The starting design is an antibody Fv directed at Segregation/condensation protein A from Pseudomonadota. Modelling does not place it on the target with any confidence, so it has no reliable contacts to describe.

Target sequence: MITPNKVVPLSASVLGLMTHVLKAGPTPTQLADLFQQVGDKFESIDQFLLTLDVLFLLDRLTVDFSTERIVYAA

Starting design: VH: QVQLVQSGAEVKKPGASVKVSCKASGYTFADYAIHWVRQAPGQGLEWMGYIFLKLGLRKYNEKFKGKATMTSDTSASTAYMELSSLRSDDTAVYYCARPPSMKNWGLLYWGQGTTVTVSS VL: DIVMTQSPSTLSASVGDRVTITCKASQSIDKYLAWYQQKPGKAPKLLISDASTLQSGVPSRFSGSGSGTEFTLTISSLQPDDFATYFCQQYDESPYTFGQGTKLEIK

Predicted complex (target, then binder):
């Protein structure tokens, strides 16, 4: 994100949210299981999906939405 | 006002199918899961599963896999549950319900329930 | 599946009594427990979420406590409107199972 549109509190920041997803791994292999474990950390579904996109861009995990599977990086 | 309004009561014979609808209003339908809960006459509550359109997820209680099929129509803000190969022990009230937020998974908003009666 | 066991199954009480309903989980569910009230012919009503968080609009005589495997719902001074069936539900691990219910009767 080059130019954020508003200030996000630290507890809801993308860095904090990414940590929740990473700490859940590497065990979950299905998106539903990850969502079950960490979904209550997010304010919205869009925030959850954005966090996954950032982790994908950082090569920390891969999500295949067509098979609903996830793979954490080694 | 969040509201969930379900289709009317159904009487079916064994072997038939039924499709229960749950029309949502007062919120962005795709942003929240819709859960289904059943209650057989004089019995407790039994969680059947949820559908979450924006995640593309359907999570079923294994007990109801093959019996229940959850679908949705975003343009109509409506969730559906189809029950196939009905048996007399499928007689129950079927509720749709939704949590208030991502952070709280208690089921706050409930439909009025749909009674499905399966008899010969 | 996580089994949720409520006790007692039936409770007789008088208006003004303090009543306690217990829900026991077959494994730790942390705080991920809700309490519901249900009256005949009506959908369940959410009272408590996350073990102890009172839902907006629910009277303060209702309270929840517990974590892990043992949880309680307490009504501090029973009112006529409180005679109903009460259910707990866990949402820590799918399937999100309910307890068998506790019927609170006037007596």
């Amino acid at each position: 994100m080059i130019t954020p549109n508003k200030v996000v509190p630290l507890s809801a920041s993308v860095l904090g949210l990414m940590t929740h997803v990473l700490k859940a791994g590497p065990t979950p292999t299905q998106l539903a299981d990850l969502f079950q474990q960490v979904g209550d950390k997010f304010e919205s579904i869009d925030q959850f999906l954005l966090t996954l996109d950032v982790l994908f861009l950082l090569d920390r995990l891969t999500v295949d939405f067509s098979t609903e599977r996830i793979v954490y990086a080694a | 006002q969040v509201q969930l309004v379900q289709s009317g009561a159904e009487v079916k014979k064994p072997g038939a199918s039924v499709k229960v609808s749950c029309k949502a209003s007062g919120y962005t339908f795709a942003d929240y899961a819709i859960h289904w809960v059943r209650q057989a006459p004089g019995q407790g509550l039994e969680w059947m599963g949820y559908i979450f359109l924006k995640l593309g997820l359907r999570k079923y209680n294994e007990k109801f896999k093959g019996k229940a099929t959850m679908t949705s129509d975003t343009s109509a803000s409506t969730a559906y549950m189809e029950l196939s190969s009905l048996r007399s022990d499928d007689t129950a009230v079927y509720y749709c319900a939704r949590p208030p937020s991502m952070k709280n998974w208690g089921l706050l908003y409930w439909g009025q329930g749909t009674t499905v009666t399966v008899s010969s | 599946d996580i089994v949720m066991t409520q006790s007692p199954s039936t409770l007789s009480a008088s208006v003004g009594d303090r009543v306690t309903i217990t829900c026991k989980a077959s494994q730790s569910i942390d705080k991920y427990l809700a309490w519901y009230q249900q009256k005949p012919g009506k959908a369940p009503k959410l009272l408590i979420s996350d073990a102890s968080t009172l839902q907006s609009g629910v009277p303060s005589r209702f309270s929840g406590s517990g974590s892990g495997t043992e949880f309680t719902l307490t009504i501090s001074s029973l009112q006529p409107d409180d005679f109903a069936t009460y259910f707990c539900q866990q949402y820590d691990e799918s399937p999100y199972t309910f307890g068998q219910g506790t019927k609170l009767e006037i007596k």

All structures here are computed, and every effect on binding is predicted from those modelled interfaces rather than measured. Binder residues carry the prefix H: for the heavy chain or L: for the light chain, and target residues have no prefix. Numbering runs sequentially along each chain. Each trial is compared with the parent sequence, the best design up to that point.

## Trial 1: L:Y91->F

This substitution removes a hydroxyl from CDR-L3, at a position whose partners in the starting design are unknown. Predicted affinity for the variant goes down, and the parent sequence stays. The variant cannot be placed reliably either, so no contacts explain the drop.

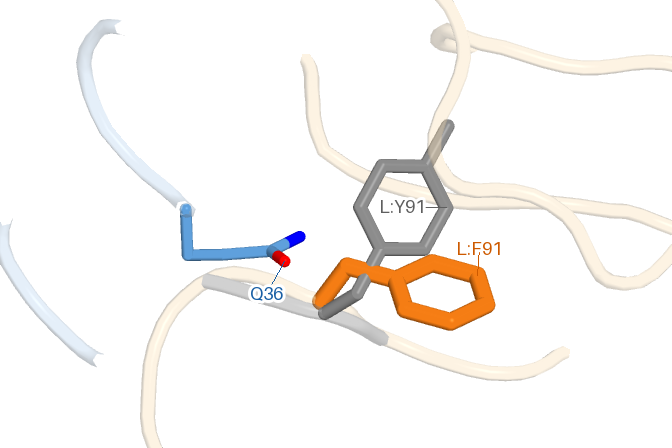
L:Y91->F near target Q36, with the old binder laid onto the new pose, the old side chain in gray, the new one in orange and the target residue in blue. Dashes in these pictures mark polar contacts in a single prediction; the discussion ignores those that don't recur across predictions.

## Trial 2: H:G56->R + L:Y96->E

Two charges enter, one in CDR-H2 and one in CDR-L3, replacing residues with no assignable contacts. Modelled binding is greatly enhanced in this mutant, which becomes the parent sequence.

The binder now has a defined position, with H:R56 brushing F65 and E68, and L:E96 just reaching Q36. Such light contacts hardly explain so large a gain, and neither substitution can be credited alone.

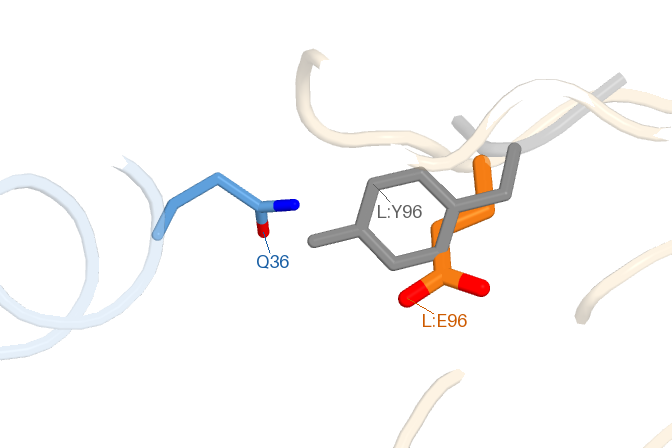
L:Y96->E beside target Q36.

## Trial 3: H:W105->Y

H:W105 in CDR-H3 lies against F35, Q36 and G39, along one face of a target helix. Replacing it with tyrosine is predicted to weaken binding sharply, so tryptophan stays.

The pose shifts, and H:Y105 instead contacts and hydrogen-bonds to E43. H:L57 moves onto F35 and Q36, while H:F52 loses F35 and I45. The broad indole probably seats the binder on this helix in a way the smaller ring cannot.

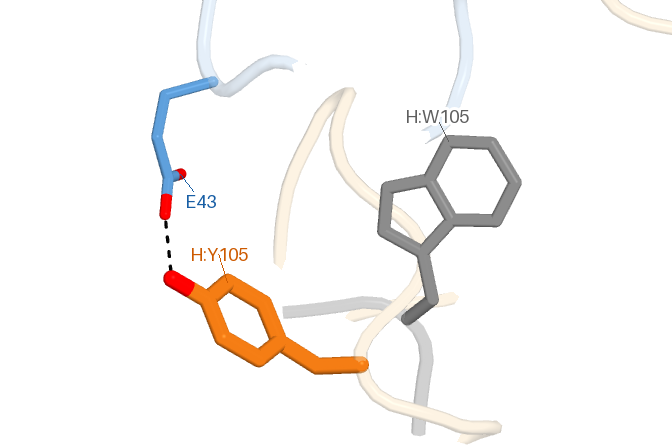
H:W105->Y and target E43, with the old binder superposed on the new pose.

## Trial 4: L:Y32->K

L:Y32 in CDR-L1 rests against D40 and hydrogen-bonds to it. With lysine here, the binder's computed hold on the target tightens, and the substitution is carried forward.

L:K32 forms a salt bridge with D40, and H:W105 now reaches D40 too. A positive charge is likely a better partner for this carboxylate than a neutral hydroxyl.

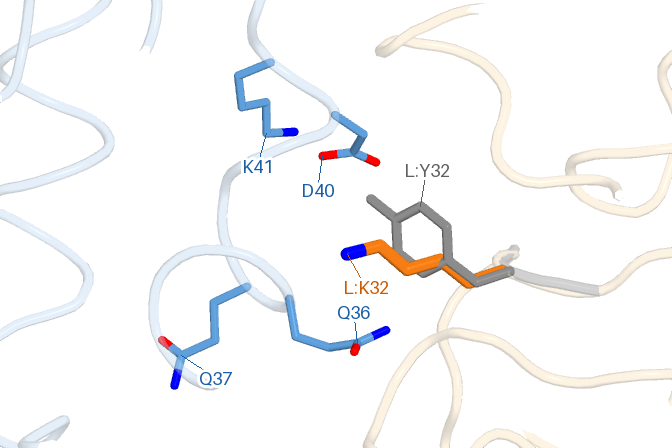
L:Y32->K with target Q36, Q37, D40 and K41.

## Trial 5: H:K54->H

H:K54 in CDR-H2 lies on I45 and makes a salt bridge with D46. The change to histidine seems to hurt predicted binding badly and is dropped.

H:H54 keeps I45 and adds L49, but the salt bridge is gone and several other contacts rearrange. Histidine is shorter and mostly uncharged at neutral pH, which probably makes it a poor partner for D46.

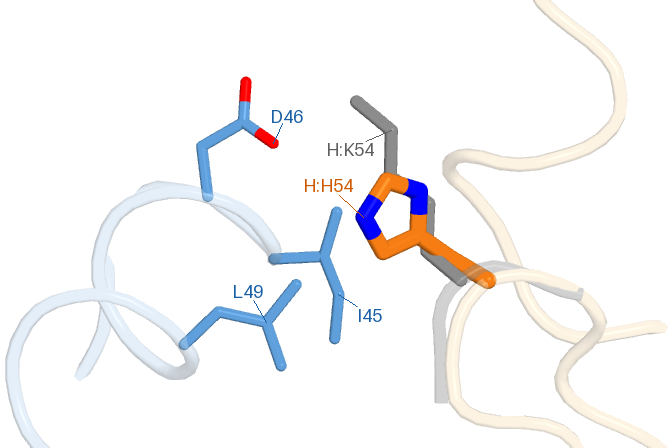
H:K54->H with target I45, D46 and L49.

## Trial 6: H:M102->Y

H:M102 in CDR-H3 nestles among F35, the loop from F42 to S44, and I45. Predicted affinity for the tyrosine variant falls steeply, and methionine is retained.

On paper H:Y102 looks attractive: it touches F35, G39, S44 and I45 and hydrogen-bonds to the backbone of F42, E43 and S44. Its neighbour H:K103, however, loses contact with F42 and a hydrogen bond to the K41 backbone. Accommodating the rigid ring may cost more than the new bonds return.

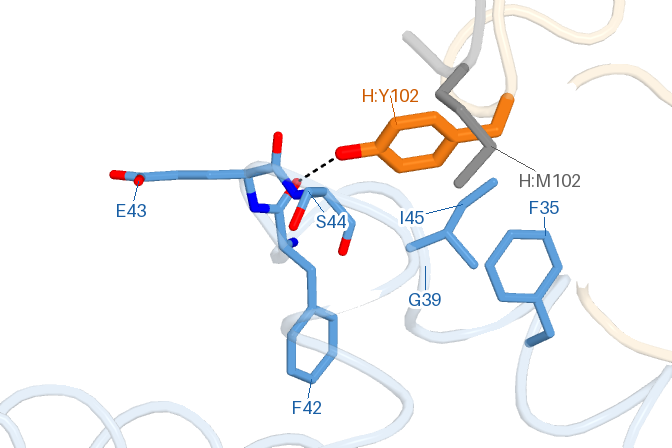
H:M102->Y among target F35, G39 and F42 to I45, with the old binder overlaid on the new pose.

## Trial 7: L:S94->L

L:S94 in CDR-L3 only grazes Q36. The leucine mutant shows enhanced binding in the model and becomes the parent sequence.

L:L94 sits against both A32 and Q36. Two hydrogen bonds also appear, from L:E96 to Q36 and from the H:R58 backbone to E68. Leucine plausibly covers helix surface that serine is too small to reach, steadying the contacts around it.

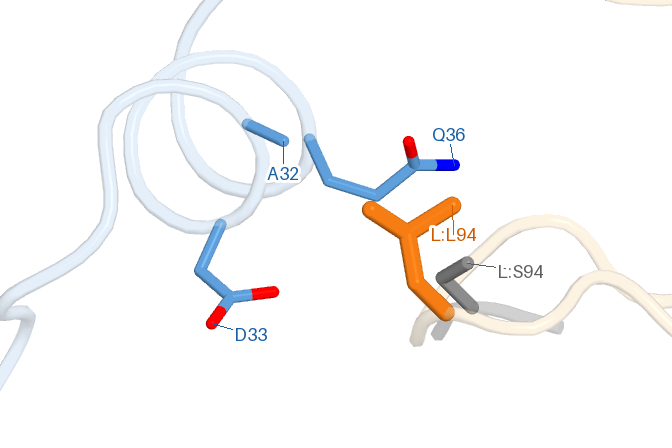
L:S94->L with target A32, D33 and Q36.

## Trial 8: H:L53->V

H:L53 belongs to CDR-H2 but has no consistent contact with the target. Shortening it to valine leaves predicted binding about as it is, and the parent sequence stands.

H:V53 finds no steady partner either, which likely explains the indifference. A new contact between H:D31 and I45 brings no evident benefit.

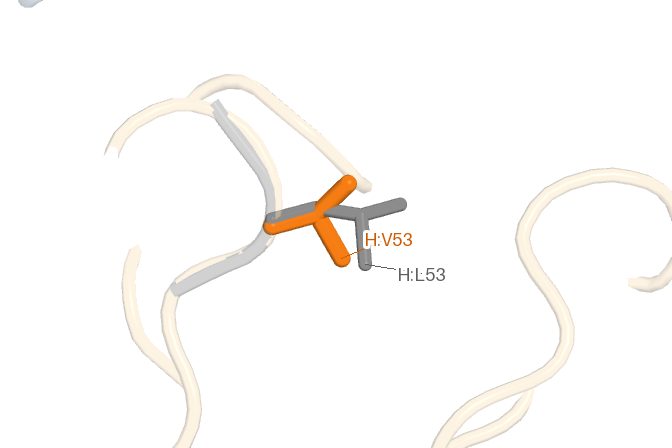
H:L53->V, with no target residue near enough to draw.

## Trial 9: H:M102->I + L:D92->L

H:M102 contacts F35 and the stretch from F42 to I45, while L:D92 in CDR-L3 skims Q36. With isoleucine and leucine in their places, the modelled hold on the target loosens, and neither is kept.

Both new residues have the same partners as the old ones. Elsewhere H:W105 loses D40, while H:K103 gains a hydrogen bond to the D40 backbone. Branched isoleucine may fit less comfortably than flexible methionine, but this trial cannot separate the two substitutions.

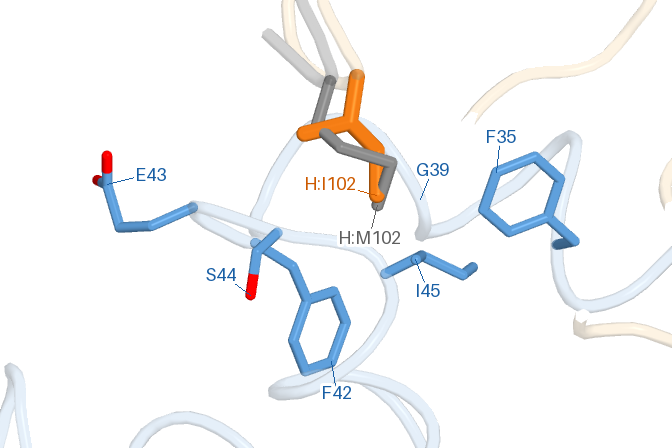
H:M102->I among target F35, G39 and F42 to I45.

## Trial 10: H:L55->W

H:L55 in CDR-H2 occupies a hydrophobic patch formed by F35, I45 and F48. The change to tryptophan appears to do considerable harm to predicted binding, so leucine remains.

H:W55 reaches L31 and L49 and keeps I45 and F48, but leaves F35. Its neighbours suffer too, as H:K54 loses I45 and H:R56 loses F65. The indole is probably too bulky to fit without displacing the loop.

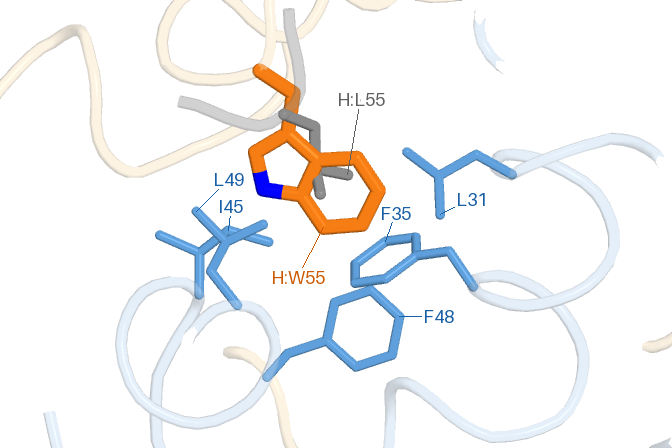
H:L55->W with target L31, F35, I45, F48 and L49.

## Trial 11: H:M102->H

Histidine replaces the methionine that spans F35 and the segment from F42 to I45. Computed affinity for this variant drops a long way, and the parent sequence is unchanged.

H:H102 retains E43, S44 and I45 but loses both phenylalanines, F35 and F42. Together with the tyrosine result, this suggests that the site prefers a pliable nonpolar chain to a ring bearing polar atoms.

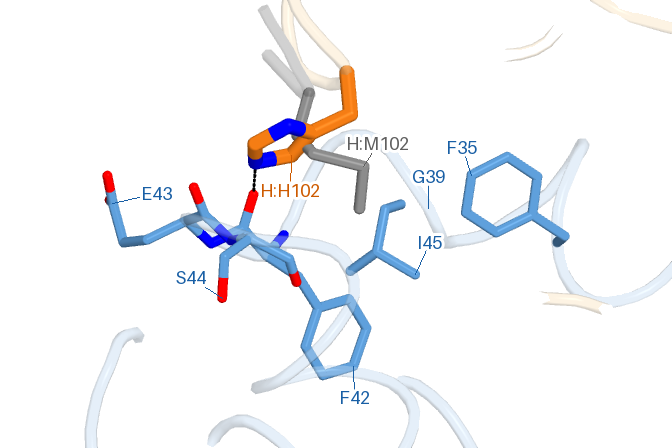
H:M102->H among target F35, G39 and F42 to I45.

## Trial 12: H:Y50->W + L:K32->E

H:Y50 in CDR-H2 makes glancing contact with A32, F35 and Q36, and L:K32 holds the salt bridge to D40. Expected binding is greatly diminished in the double mutant, which is set aside.

H:W50 settles more fully on A32 and F35, but L:E32 puts a negative charge next to D40, and the H:R58 backbone loses its bond to E68. Turning attraction into repulsion is the likeliest cause, although the tryptophan's own effect is unknown.

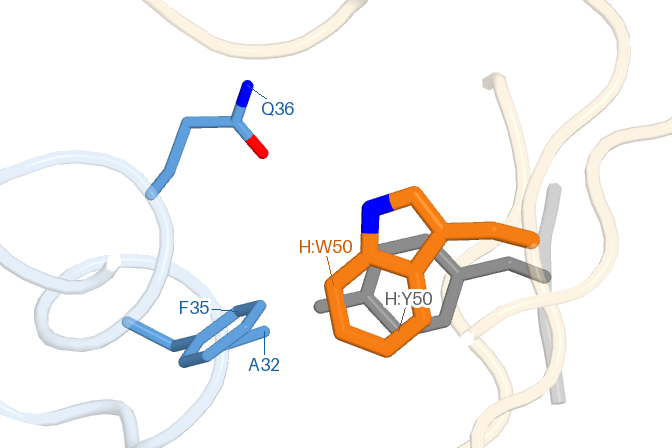
H:Y50->W with target A32, F35 and Q36.

## Trial 13: H:A33->P

H:A33 in CDR-H1 makes no lasting contact with the target. Proline here is predicted to leave binding much as it is, and it is not carried forward.

H:P33 likewise has no regular partner. The loop apparently tolerates a more restricted backbone without profiting from it.

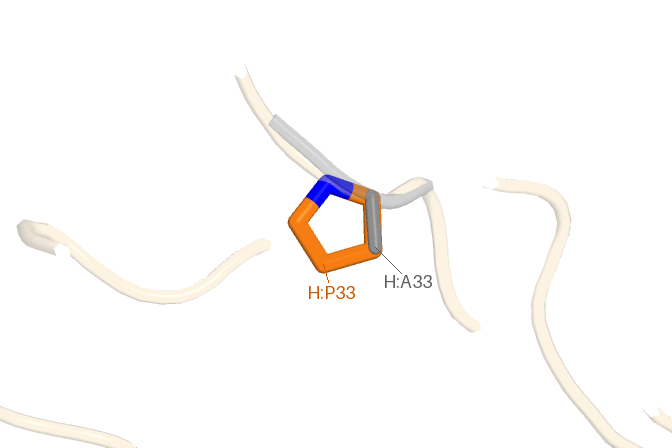
H:A33->P, with no target residue within drawing distance.

## Trial 14: L:D92->Y

L:D92 lies at the fringe of the interface, in faint contact with Q36. With tyrosine here, the predicted hold on the target is essentially unchanged, and aspartate stays.

L:Y92 also only skims Q36. Since this position can give up its charge and take on bulk, H:M102->I becomes the likelier cause of the loss in trial 9, though L:D92->L has not been tested alone.

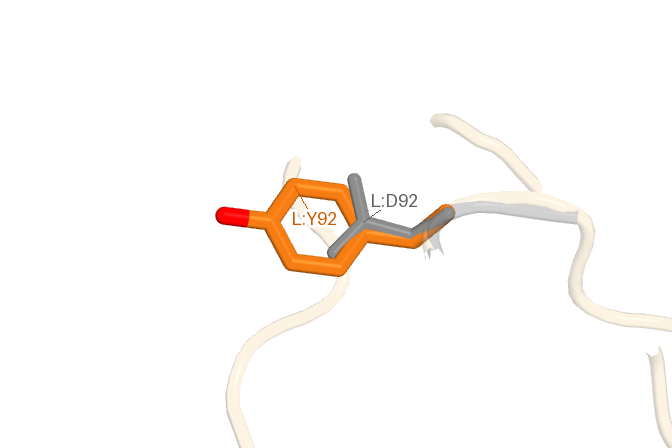
L:D92->Y, with no target residue close enough to be shown.

## Trial 15: H:L57->Y

H:L57 in CDR-H2 rests on A32 and E68. The tyrosine change seems to hurt modelled binding severely and is not adopted.

H:Y57 keeps both partners and adds a hydrogen bond to Q30. However, the H:R58 backbone lets go of E68, and H:K59 comes off A32. The larger ring probably pushes the following residues out of place, at a cost the new bond does not cover.

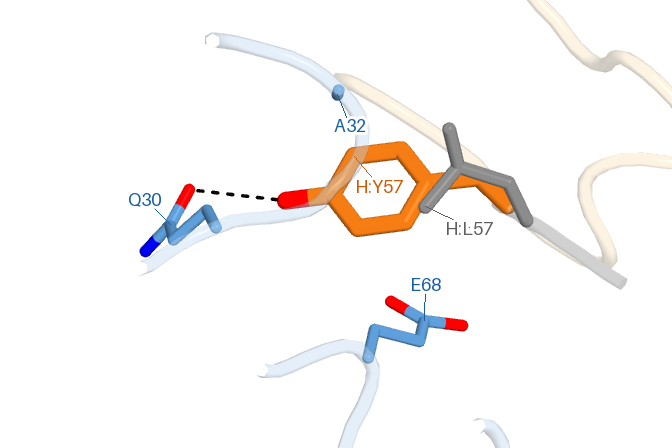
H:L57->Y with target Q30, A32 and E68.

## Trial 16: L:L94->D

L:L94 covers A32 and Q36 on the target helix. Predicted affinity for the aspartate variant goes down, and leucine is kept.

L:D94 still touches Q36, but it gives up A32 and sits near the similarly charged D33. The hydrogen bonds from L:E96 to Q36 and from the H:R58 backbone to E68 disappear, as does the contact of H:K59 with A32. Repulsion and lost nonpolar coverage probably both contribute, the latter agreeing with leucine's advantage over serine.

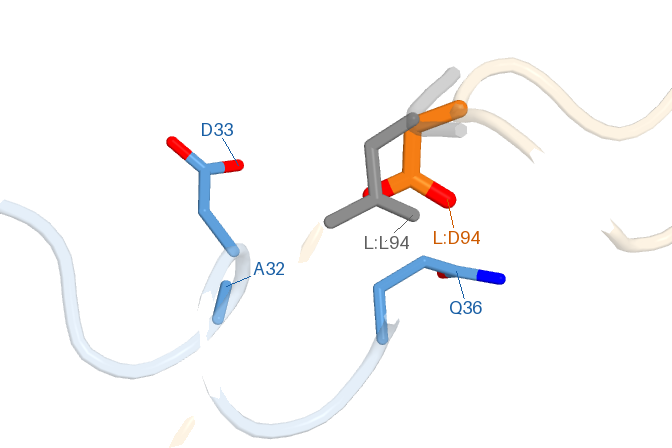
L:L94->D with target A32, D33 and Q36.

## Trial 17: H:L55->T

Threonine replaces the leucine lodged against F35, I45 and F48. The mutant's computed binding is much diminished, and the parent sequence stands.

H:T55 loses all of those partners and contacts only L49. Along the loop, H:K54 loses I45, H:R56 loses F65 and H:L57 loses E68. With both a smaller polar residue and a larger aromatic one faring poorly, the patch appears to select for size as well as hydrophobicity.

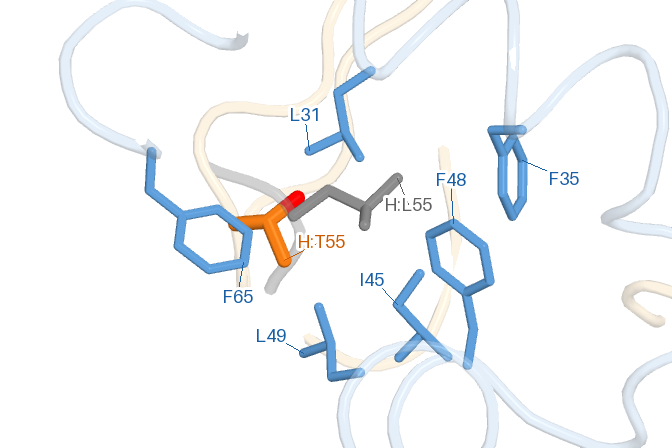
H:L55->T with target L31, F35, I45, F48, L49 and F65.

## The final design and what the target favors

The best design of the series is the trial 7 variant, which carries H:G56->R + L:Y32->K + L:S94->L + L:Y96->E. It is predicted to bind far better than the start, and its interface is modelled with confidence.

Final design: VH: QVQLVQSGAEVKKPGASVKVSCKASGYTFADYAIHWVRQAPGQGLEWMGYIFLKLRLRKYNEKFKGKATMTSDTSASTAYMELSSLRSDDTAVYYCARPPSMKNWGLLYWGQGTTVTVSS VL: DIVMTQSPSTLSASVGDRVTITCKASQSIDKKLAWYQQKPGKAPKLLISDASTLQSGVPSRFSGSGSGTEFTLTISSLQPDDFATYFCQQYDELPETFGQGTKLEIK

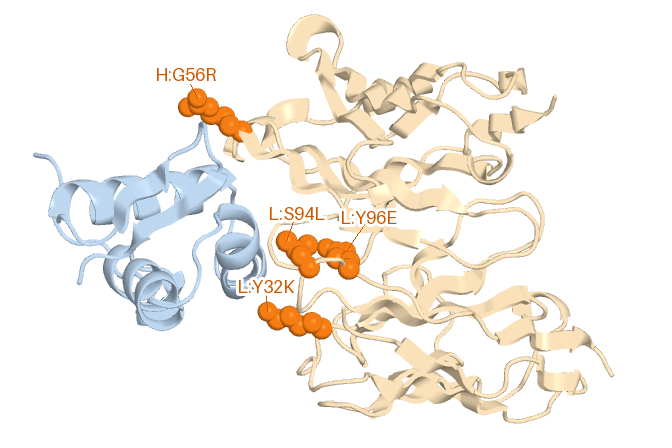
The whole final complex, with the target in pale blue, the binder in pale orange and the side chains that differ from the start as orange spheres.

The predictions favor a closely fitted hydrophobic core around target F35 and I45, supplied by the heavy chain. Alongside H:F52, that means a medium aliphatic side chain at H:L55, a flexible nonpolar one at H:M102 and a broad aromatic one at H:W105. Leucines are also preferred over A32, at H:L57 and L:L94.

Around this core, the predictions favor positive charges facing the target's acids: L:K32 at D40 and H:K54 at D46. H:K103 pairs with E43 in the same way, though it is never varied. H:R56 against F65 and L:E96 bonded to Q36 are best kept together, since their effects are not separated.

The models argue against acidic residues facing D33 or probably D40, against rings in place of H:L55, H:L57 or H:M102, and against shrinking H:L55 or H:W105. New hydrogen bonds do not pay here when neighbouring contacts are lost. H:A33, H:L53 and L:D92 each accept the single substitution tried with little predicted effect, which makes them the likeliest places to allow further change.